Notebook: nanobody mutants against acyl carrier protein

Target: acyl carrier protein from Actinomycetes (the chain used may be one domain of it).

Target sequence: MTVRDELAALVSAASDGEVSRAEVLAADSLPDIGVTSLTILRLVDAVEDRYGLALDLDADATFLHTLDGLVEHVTARADQR

Starting nanobody, the first template: QVQLQESGGGLVQAGGSLRLSCAASGSDVSKAWTTWYRQAPGKQREWVATMLSGGFKMYASSVEGRFTLSRDNAKNTVYLQMNSLKPEDTAVYYCNLAVGREEYWGQGTQVTVSS

Every structure and every binding effect below was computed; none of these nanobodies was made or tested. Residues are numbered sequentially along each chain.

1. Binding strength for the T50→I mutant was predicted to be far lower than for the template, which therefore stayed in place. T50 sits in CDR2 of the nanobody and made only a light contact with the target's S37. With isoleucine there, the model could not place the complex with confidence, so there were no new contacts to read. The swap traded a small hydroxyl side chain for a larger, greasy one, which may suit a spot facing a polar serine poorly.

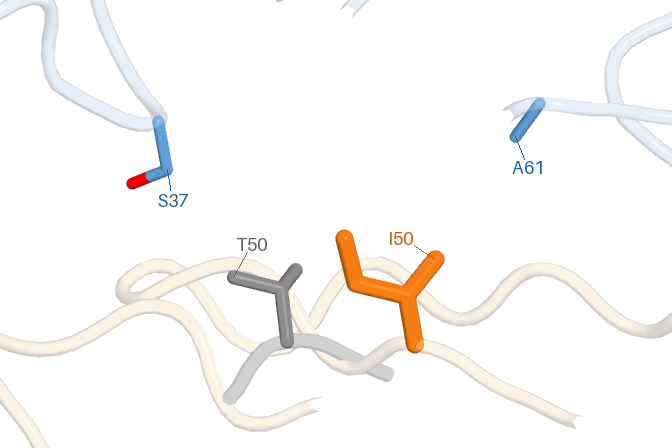
Close-up of T50→I, with the old side chain in gray, the new one in orange and target residues S37 and A61 in blue. Each close-up shows one of several predicted models, with close polar atoms joined by dashes; some don't hold up in repeat predictions, and the text doesn't count them.

2. Following T35→Y/T50→R, the binder was expected to hold the target far less tightly, and the template was kept. T35, in CDR1, hydrogen-bonded to the target's S37, and T50 in CDR2 lightly touched the same serine. Both swaps put a much larger side chain near S37, and no trustworthy complex came out of the modelling. Crowding is a plausible reason, but the pair cannot show which swap did the harm.

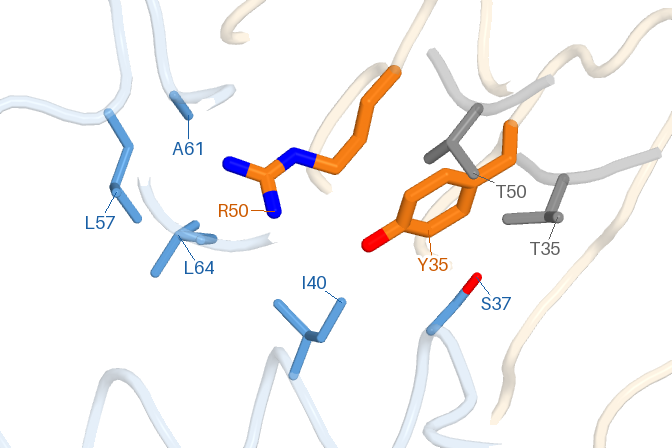
Close-up of T35→Y/T50→R, with target residues S37, I40, L57, A61 and L64.

3. According to the prediction, F56→Y/G100→A made the binder far worse at holding the target, so the template did not change. F56, in CDR2, had lain against the target's A59, D60, A61 and T62; the tyrosine kept only T62. In CDR3, G100 had brushed L38 and L41, and the alanine held no lasting contact. Elsewhere the binder gained: W33 reached S37 and L64, and L52 reached A61. With losses and gains on both sides, the contacts do not account for so large a drop, and the two swaps were not separated.

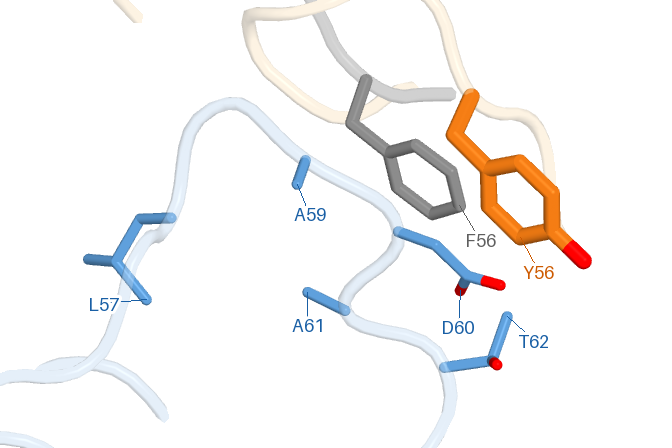
Close-up of F56→Y, with target residues L57, A59, D60, A61 and T62.

4. In our computational screen, M58→W/R101→L was predicted to weaken binding greatly; the template stood. M58, in CDR2, packed against the target's T62 and H65. R101, in CDR3, lay near the target's R42, an unhelpful pairing of like charges. Removing that positive charge might have looked harmless, yet the modelled complex was too uncertain to interpret. Tryptophan is far bulkier than methionine and may not have fitted beside T62 and H65, though the loss of R101 could equally be to blame.

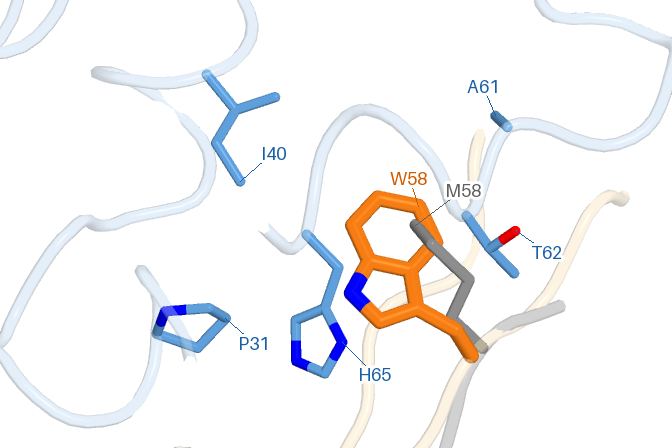
Close-up of M58→W, with target residues P31, I40, A61, T62 and H65.

5. Binding strength for the T50→V/F56→P mutant was predicted to be far lower than for the template, which was retained. T50 had its light contact with the target's S37, while F56 lay across A59, D60, A61 and T62. Neither replacement could be given a dependable position on the target. Valine removed a hydroxyl and proline removed an aromatic ring while stiffening the loop. Either change might have hurt, and this pair does not tell them apart.

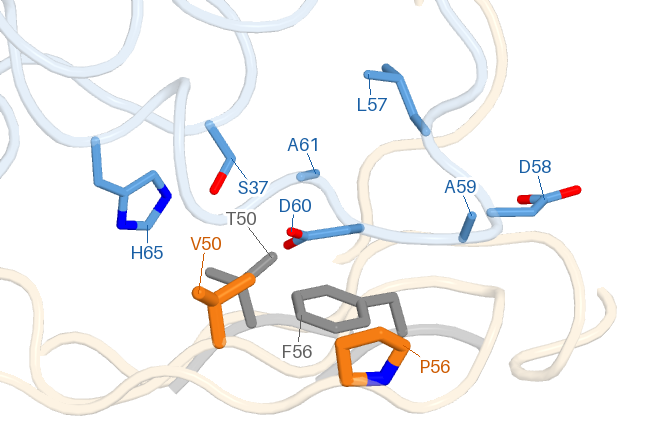
Close-up of F56→P/T50→V, with target residues S37, L57, D58, A59, D60, A61 and H65.

6. Following F56→S/G100→R, the binder was expected to hold the target more tightly, and this mutant became the template. The broad packing of F56 on A59, D60, A61 and T62 gave way to a hydrogen bond from S56 to the target's D60. R100 found no lasting partner. W33 now packed on S37, L64 and H65 but left L57; Y37 lost its hydrogen bond to the backbone of S37, and W47 lost H65. The small polar serine may suit the acidic D60, and a deeper role for W33 may have helped, but the two swaps were never tried apart.

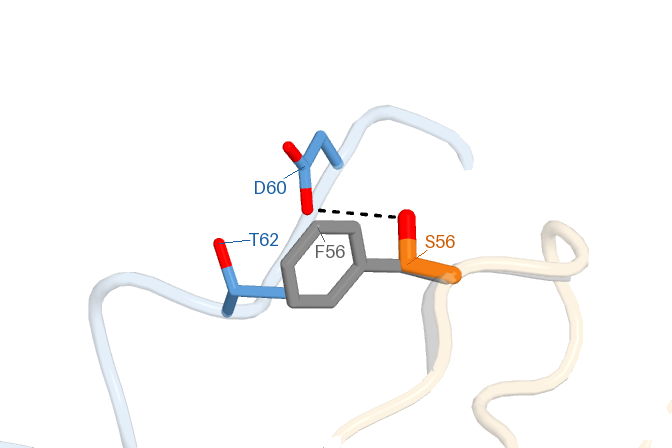
Close-up of F56→S, the old binder laid onto the new pose, with target residues D60 and T62.

7. According to the prediction, L52→F made the binder worse at holding the target, so the template stayed as it was. L52, in CDR2, packed on the target's A61, T62 and H65, and the phenylalanine packed on the same residues. S53 next door even gained a hydrogen bond to the backbone of L57. The listed contacts therefore do not explain the loss. One possibility is that the larger ring was a poor neighbor for the bulky W33, which shared A61 and H65 with it.

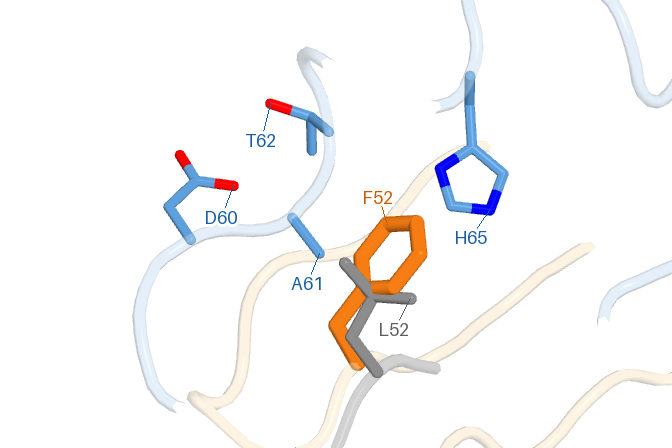
Close-up of L52→F, with target residues D60, A61, T62 and H65.

8. In our computational screen, W33→D/S53→A was predicted to weaken binding greatly, and the template was kept. W33, in CDR1, was a central greasy contact, lying against the target's S37, I40, L41, A61, L64 and H65. S53, in CDR2, only grazed L57. With both swapped, the model gave no reliable placement. A charged aspartate is ill suited to a surface lined by I40, L41 and L64, which is the likelier cause, although S53→A was not tested alone.

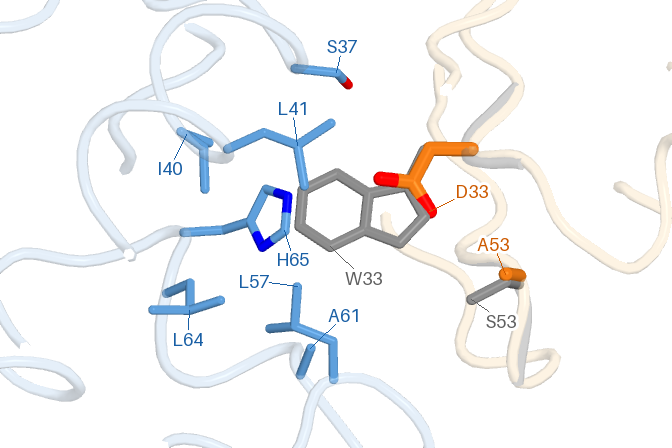
Close-up of W33→D/S53→A, the variant laid onto the earlier design's pose, with target residues S37, I40, L41, L57, A61, L64 and H65.

9. Binding strength for the M58→D mutant was predicted to be about level with the template, which was not replaced. M58 had packed on the target's T62 and H65. D58 gave up T62 but hydrogen-bonded to H65 while still packing on it, and T50 also came to rest on H65. In exchange, W33 and L52 both let go of that histidine. A polar, acidic partner for H65 seems to have roughly paid for the greasy contact it replaced.

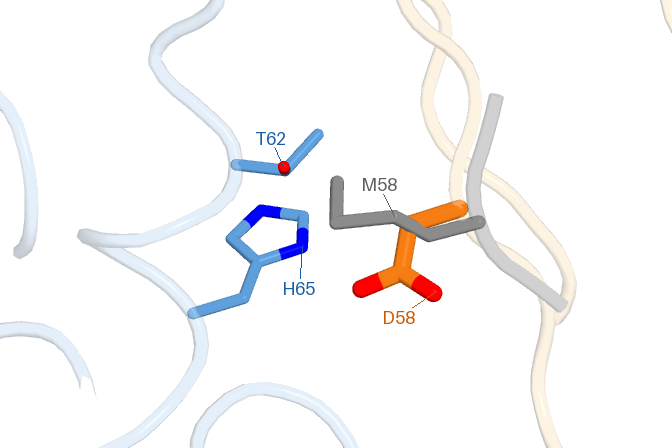
Close-up of M58→D, with target residues T62 and H65.

10. Following T50→Q, the binder was expected to hold the target far less tightly, so the template remained. On paper the swap gained: T50 had merely touched S37, whereas Q50 hydrogen-bonded to both S37 and H65, and S53 bonded to D58. The cost fell on the neighbors. W33 lost H65, W47 lost D32, and S56 lost its hydrogen bond to D60. The longer glutamine may have pushed the surrounding contacts out of place, and its own new bonds did not make up for it.

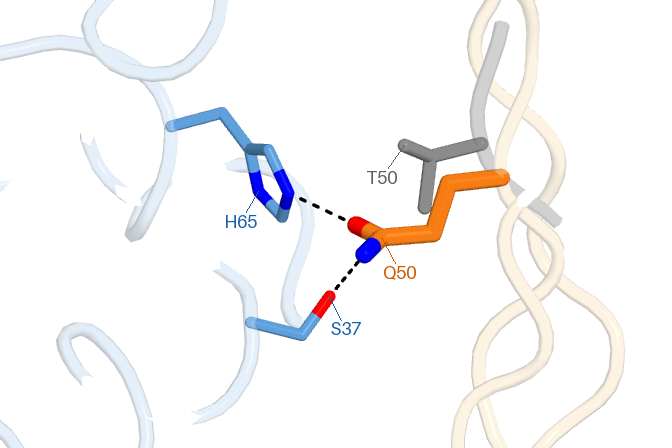
Close-up of T50→Q, with target residues S37 and H65.

11. According to the prediction, W33→F/M58→D made the binder better at holding the target, and this mutant became the new template. F33 stayed on the target's S37, I40, L41 and L64, picked up L57, and gave up A61 and H65. D58 again hydrogen-bonded to H65 and packed on it, joined there by T50, while S53 bonded to the backbone of L57. L52 lost H65. Since M58→D alone had made little difference on the same template, the gain points to W33→F, or to the two together. The smaller ring may fit the greasy patch better.

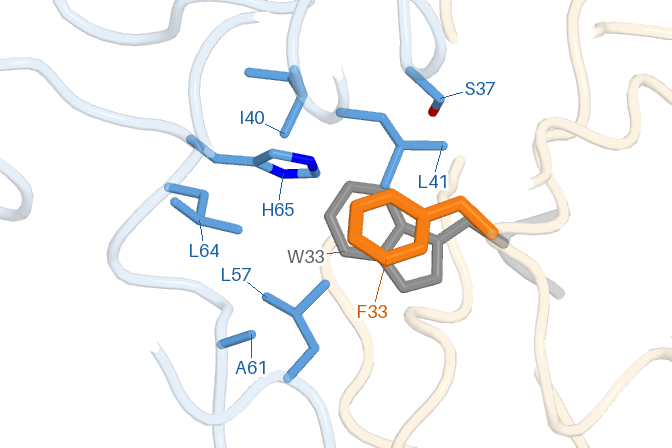
Close-up of W33→F, with target residues S37, I40, L41, L57, A61, L64 and H65.

12. In our computational screen, L52→I/E102→Q was predicted to weaken binding, and the template was left alone. L52 now packed only on the target's A61, and I52 did the same. E102, in CDR3, brushed L38, and so did Q102, without the negative charge. Nothing in these contacts explains the decline, and the pair leaves open which swap caused it.

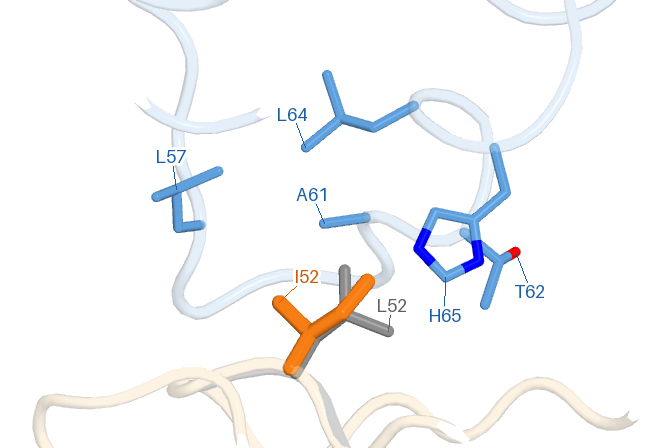
Close-up of L52→I, with target residues L57, A61, T62, L64 and H65.

13. Binding strength for the D58→Y/R100→G mutant was predicted to be far lower than for the template, which held its place. D58 had been hydrogen-bonded to the target's H65 and packed against it; R100 had only a light touch on L41. The model lost its confident placement when both changed. Tyrosine replaced a compact acid with a large ring, and losing the acid's bond to H65 may have mattered, but the return to glycine at 100 is not excluded.

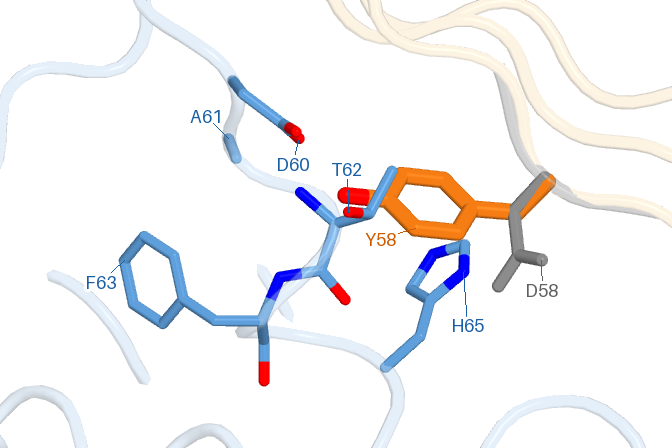
Close-up of D58→Y, the variant laid onto the earlier design's pose, with target residues D60, A61, T62, F63 and H65.

14. Following S53→I/V99→L, the binder was expected to hold the target about as tightly as the template, so no change was carried forward. S53 had hydrogen-bonded to the backbone of L57; I53 packed on L57 instead. In CDR3, V99 had touched L41 lightly, and L99 touched L38 as well. R100 also formed a salt bridge with the target's D45. Trading a polar contact for a greasy one on the same leucine appears to have been roughly even.

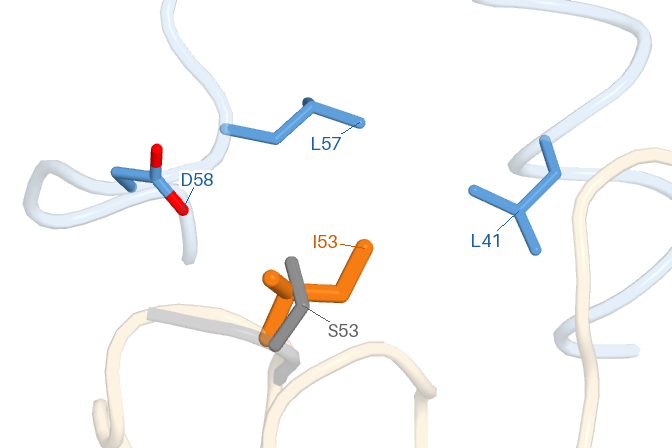
Close-up of S53→I, with target residues L41, L57 and D58.

15. According to the prediction, L52→F made the binder better at holding the target, and it became the template. This was the same swap as in mutant 7, now with F33 and D58 in place. L52 had packed only on A61; F52 covered A61, T62, L64 and H65, and W47 regained H65. S53 lost its bond to the backbone of L57, and D58 kept its hydrogen bond to H65 but no longer packed on it. The smaller F33 may have left room for a second ring, though the changed D58 could also have contributed.

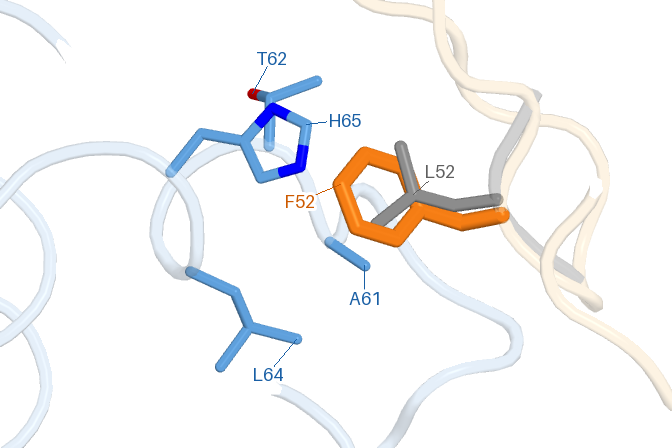
Close-up of L52→F, with target residues A61, T62, L64 and H65.

16. In our computational screen, F52→L/D58→G was predicted to weaken binding greatly, and the template stood. L52 packed on L57, A61 and L64, losing T62 and H65. G58 lost the hydrogen bond to H65 and only skimmed D60, A61 and T62. Y37 gained hydrogen bonds to S37 and its backbone, and T50 gained one to H65, but F33 lost S37 and L57, and G54 lost its backbone-to-backbone bond with L57. F52→L alone would simply have restored the previous template, so the size of the drop suggests that losing D58 did harm too.

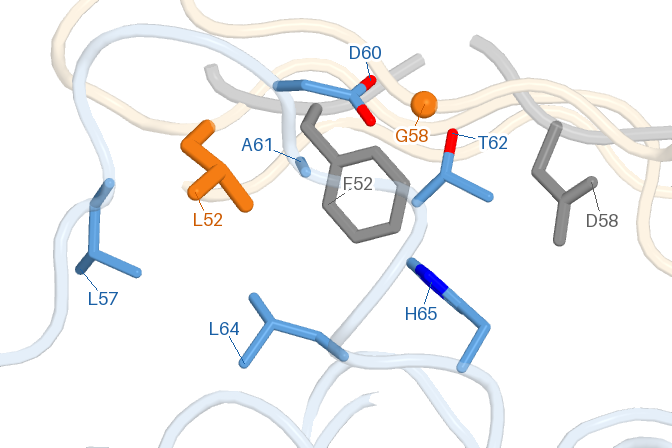
Close-up of F52→L/D58→G, with target residues L57, D60, A61, T62, L64 and H65.

17. Binding strength for the R101→K mutant was predicted to be about level with the template, which was kept. In this template R101, in CDR3, formed a salt bridge with the target's D45, and K101 formed one as well. Keeping the positive charge seems to have been enough.

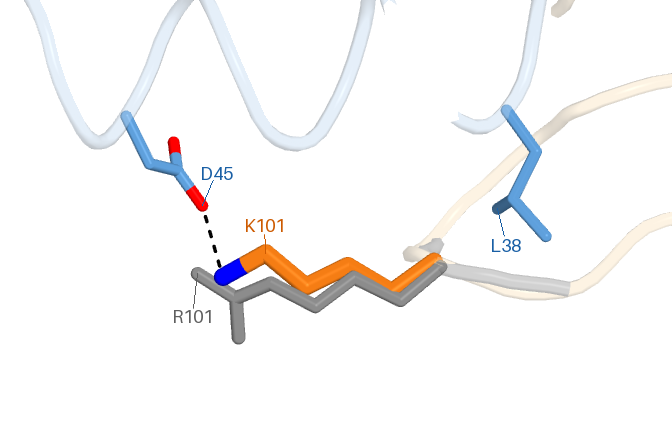
Close-up of R101→K, with target residues L38 and D45.

The best design overall was mutant 15, which carries W33→F, L52→F, F56→S, M58→D and G100→R relative to the start. It was predicted to bind far more strongly than the starting nanobody, with a confidently modelled interface.

Final sequence: QVQLQESGGGLVQAGGSLRLSCAASGSDVSKAFTTWYRQAPGKQREWVATMFSGGSKDYASSVEGRFTLSRDNAKNTVYLQMNSLKPEDTAVYYCNLAVRREEYWGQGTQVTVSS

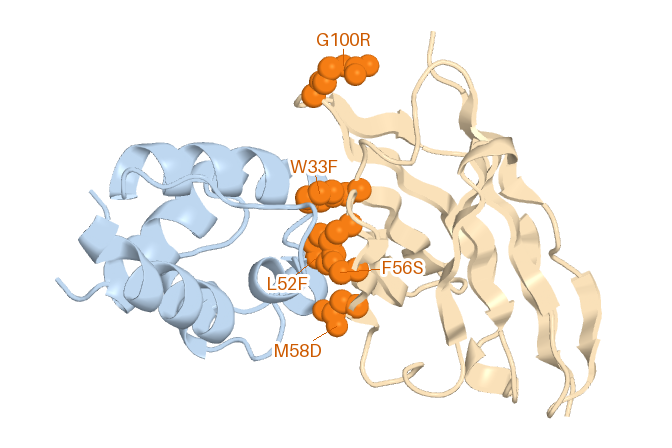
The whole final complex, with the target in pale blue, the binder in pale orange and the side chains that differ from the start as orange spheres.

What this target wants, as far as the predictions go, is a greasy center with small or charged side chains placed around it. At position 33 they favor an aromatic residue against I40, L41, L57 and L64, with phenylalanine ahead of tryptophan in the D58 setting; aspartate there failed, though in a pair. At 52 they favor phenylalanine over A61, T62, L64 and H65, but only once F33 and D58 were present. With W33 and M58 the same ring was a setback, so the two positions are best chosen together.

Near H65 and S37, the predictions favor restraint. T50 should stay: isoleucine and glutamine each failed alone, and valine and arginine failed in pairs. T35 keeps a hydrogen bond to S37, and its only replacement, tyrosine, failed alongside T50→R. At 58, aspartate bonds to H65; methionine was about as good in an earlier template, while tryptophan, tyrosine and glycine all failed in company with other swaps.

At 56, serine beside D60 and A61 came with a gain, while tyrosine and proline came with losses, all in pairs. At 101, a positive charge facing D45 is favored, and lysine serves about as well as arginine. The value of R100 remains unsettled, because it was never tested alone. W47 on P31, D32 and H65, A98 on S37 and E103 on L38 complete the modelled interface; none was varied, so keeping them is the cautious choice. The things to avoid are bulk at 50, a charge in the greasy center, and judging a swap by its own new contacts while its neighbors lose theirs.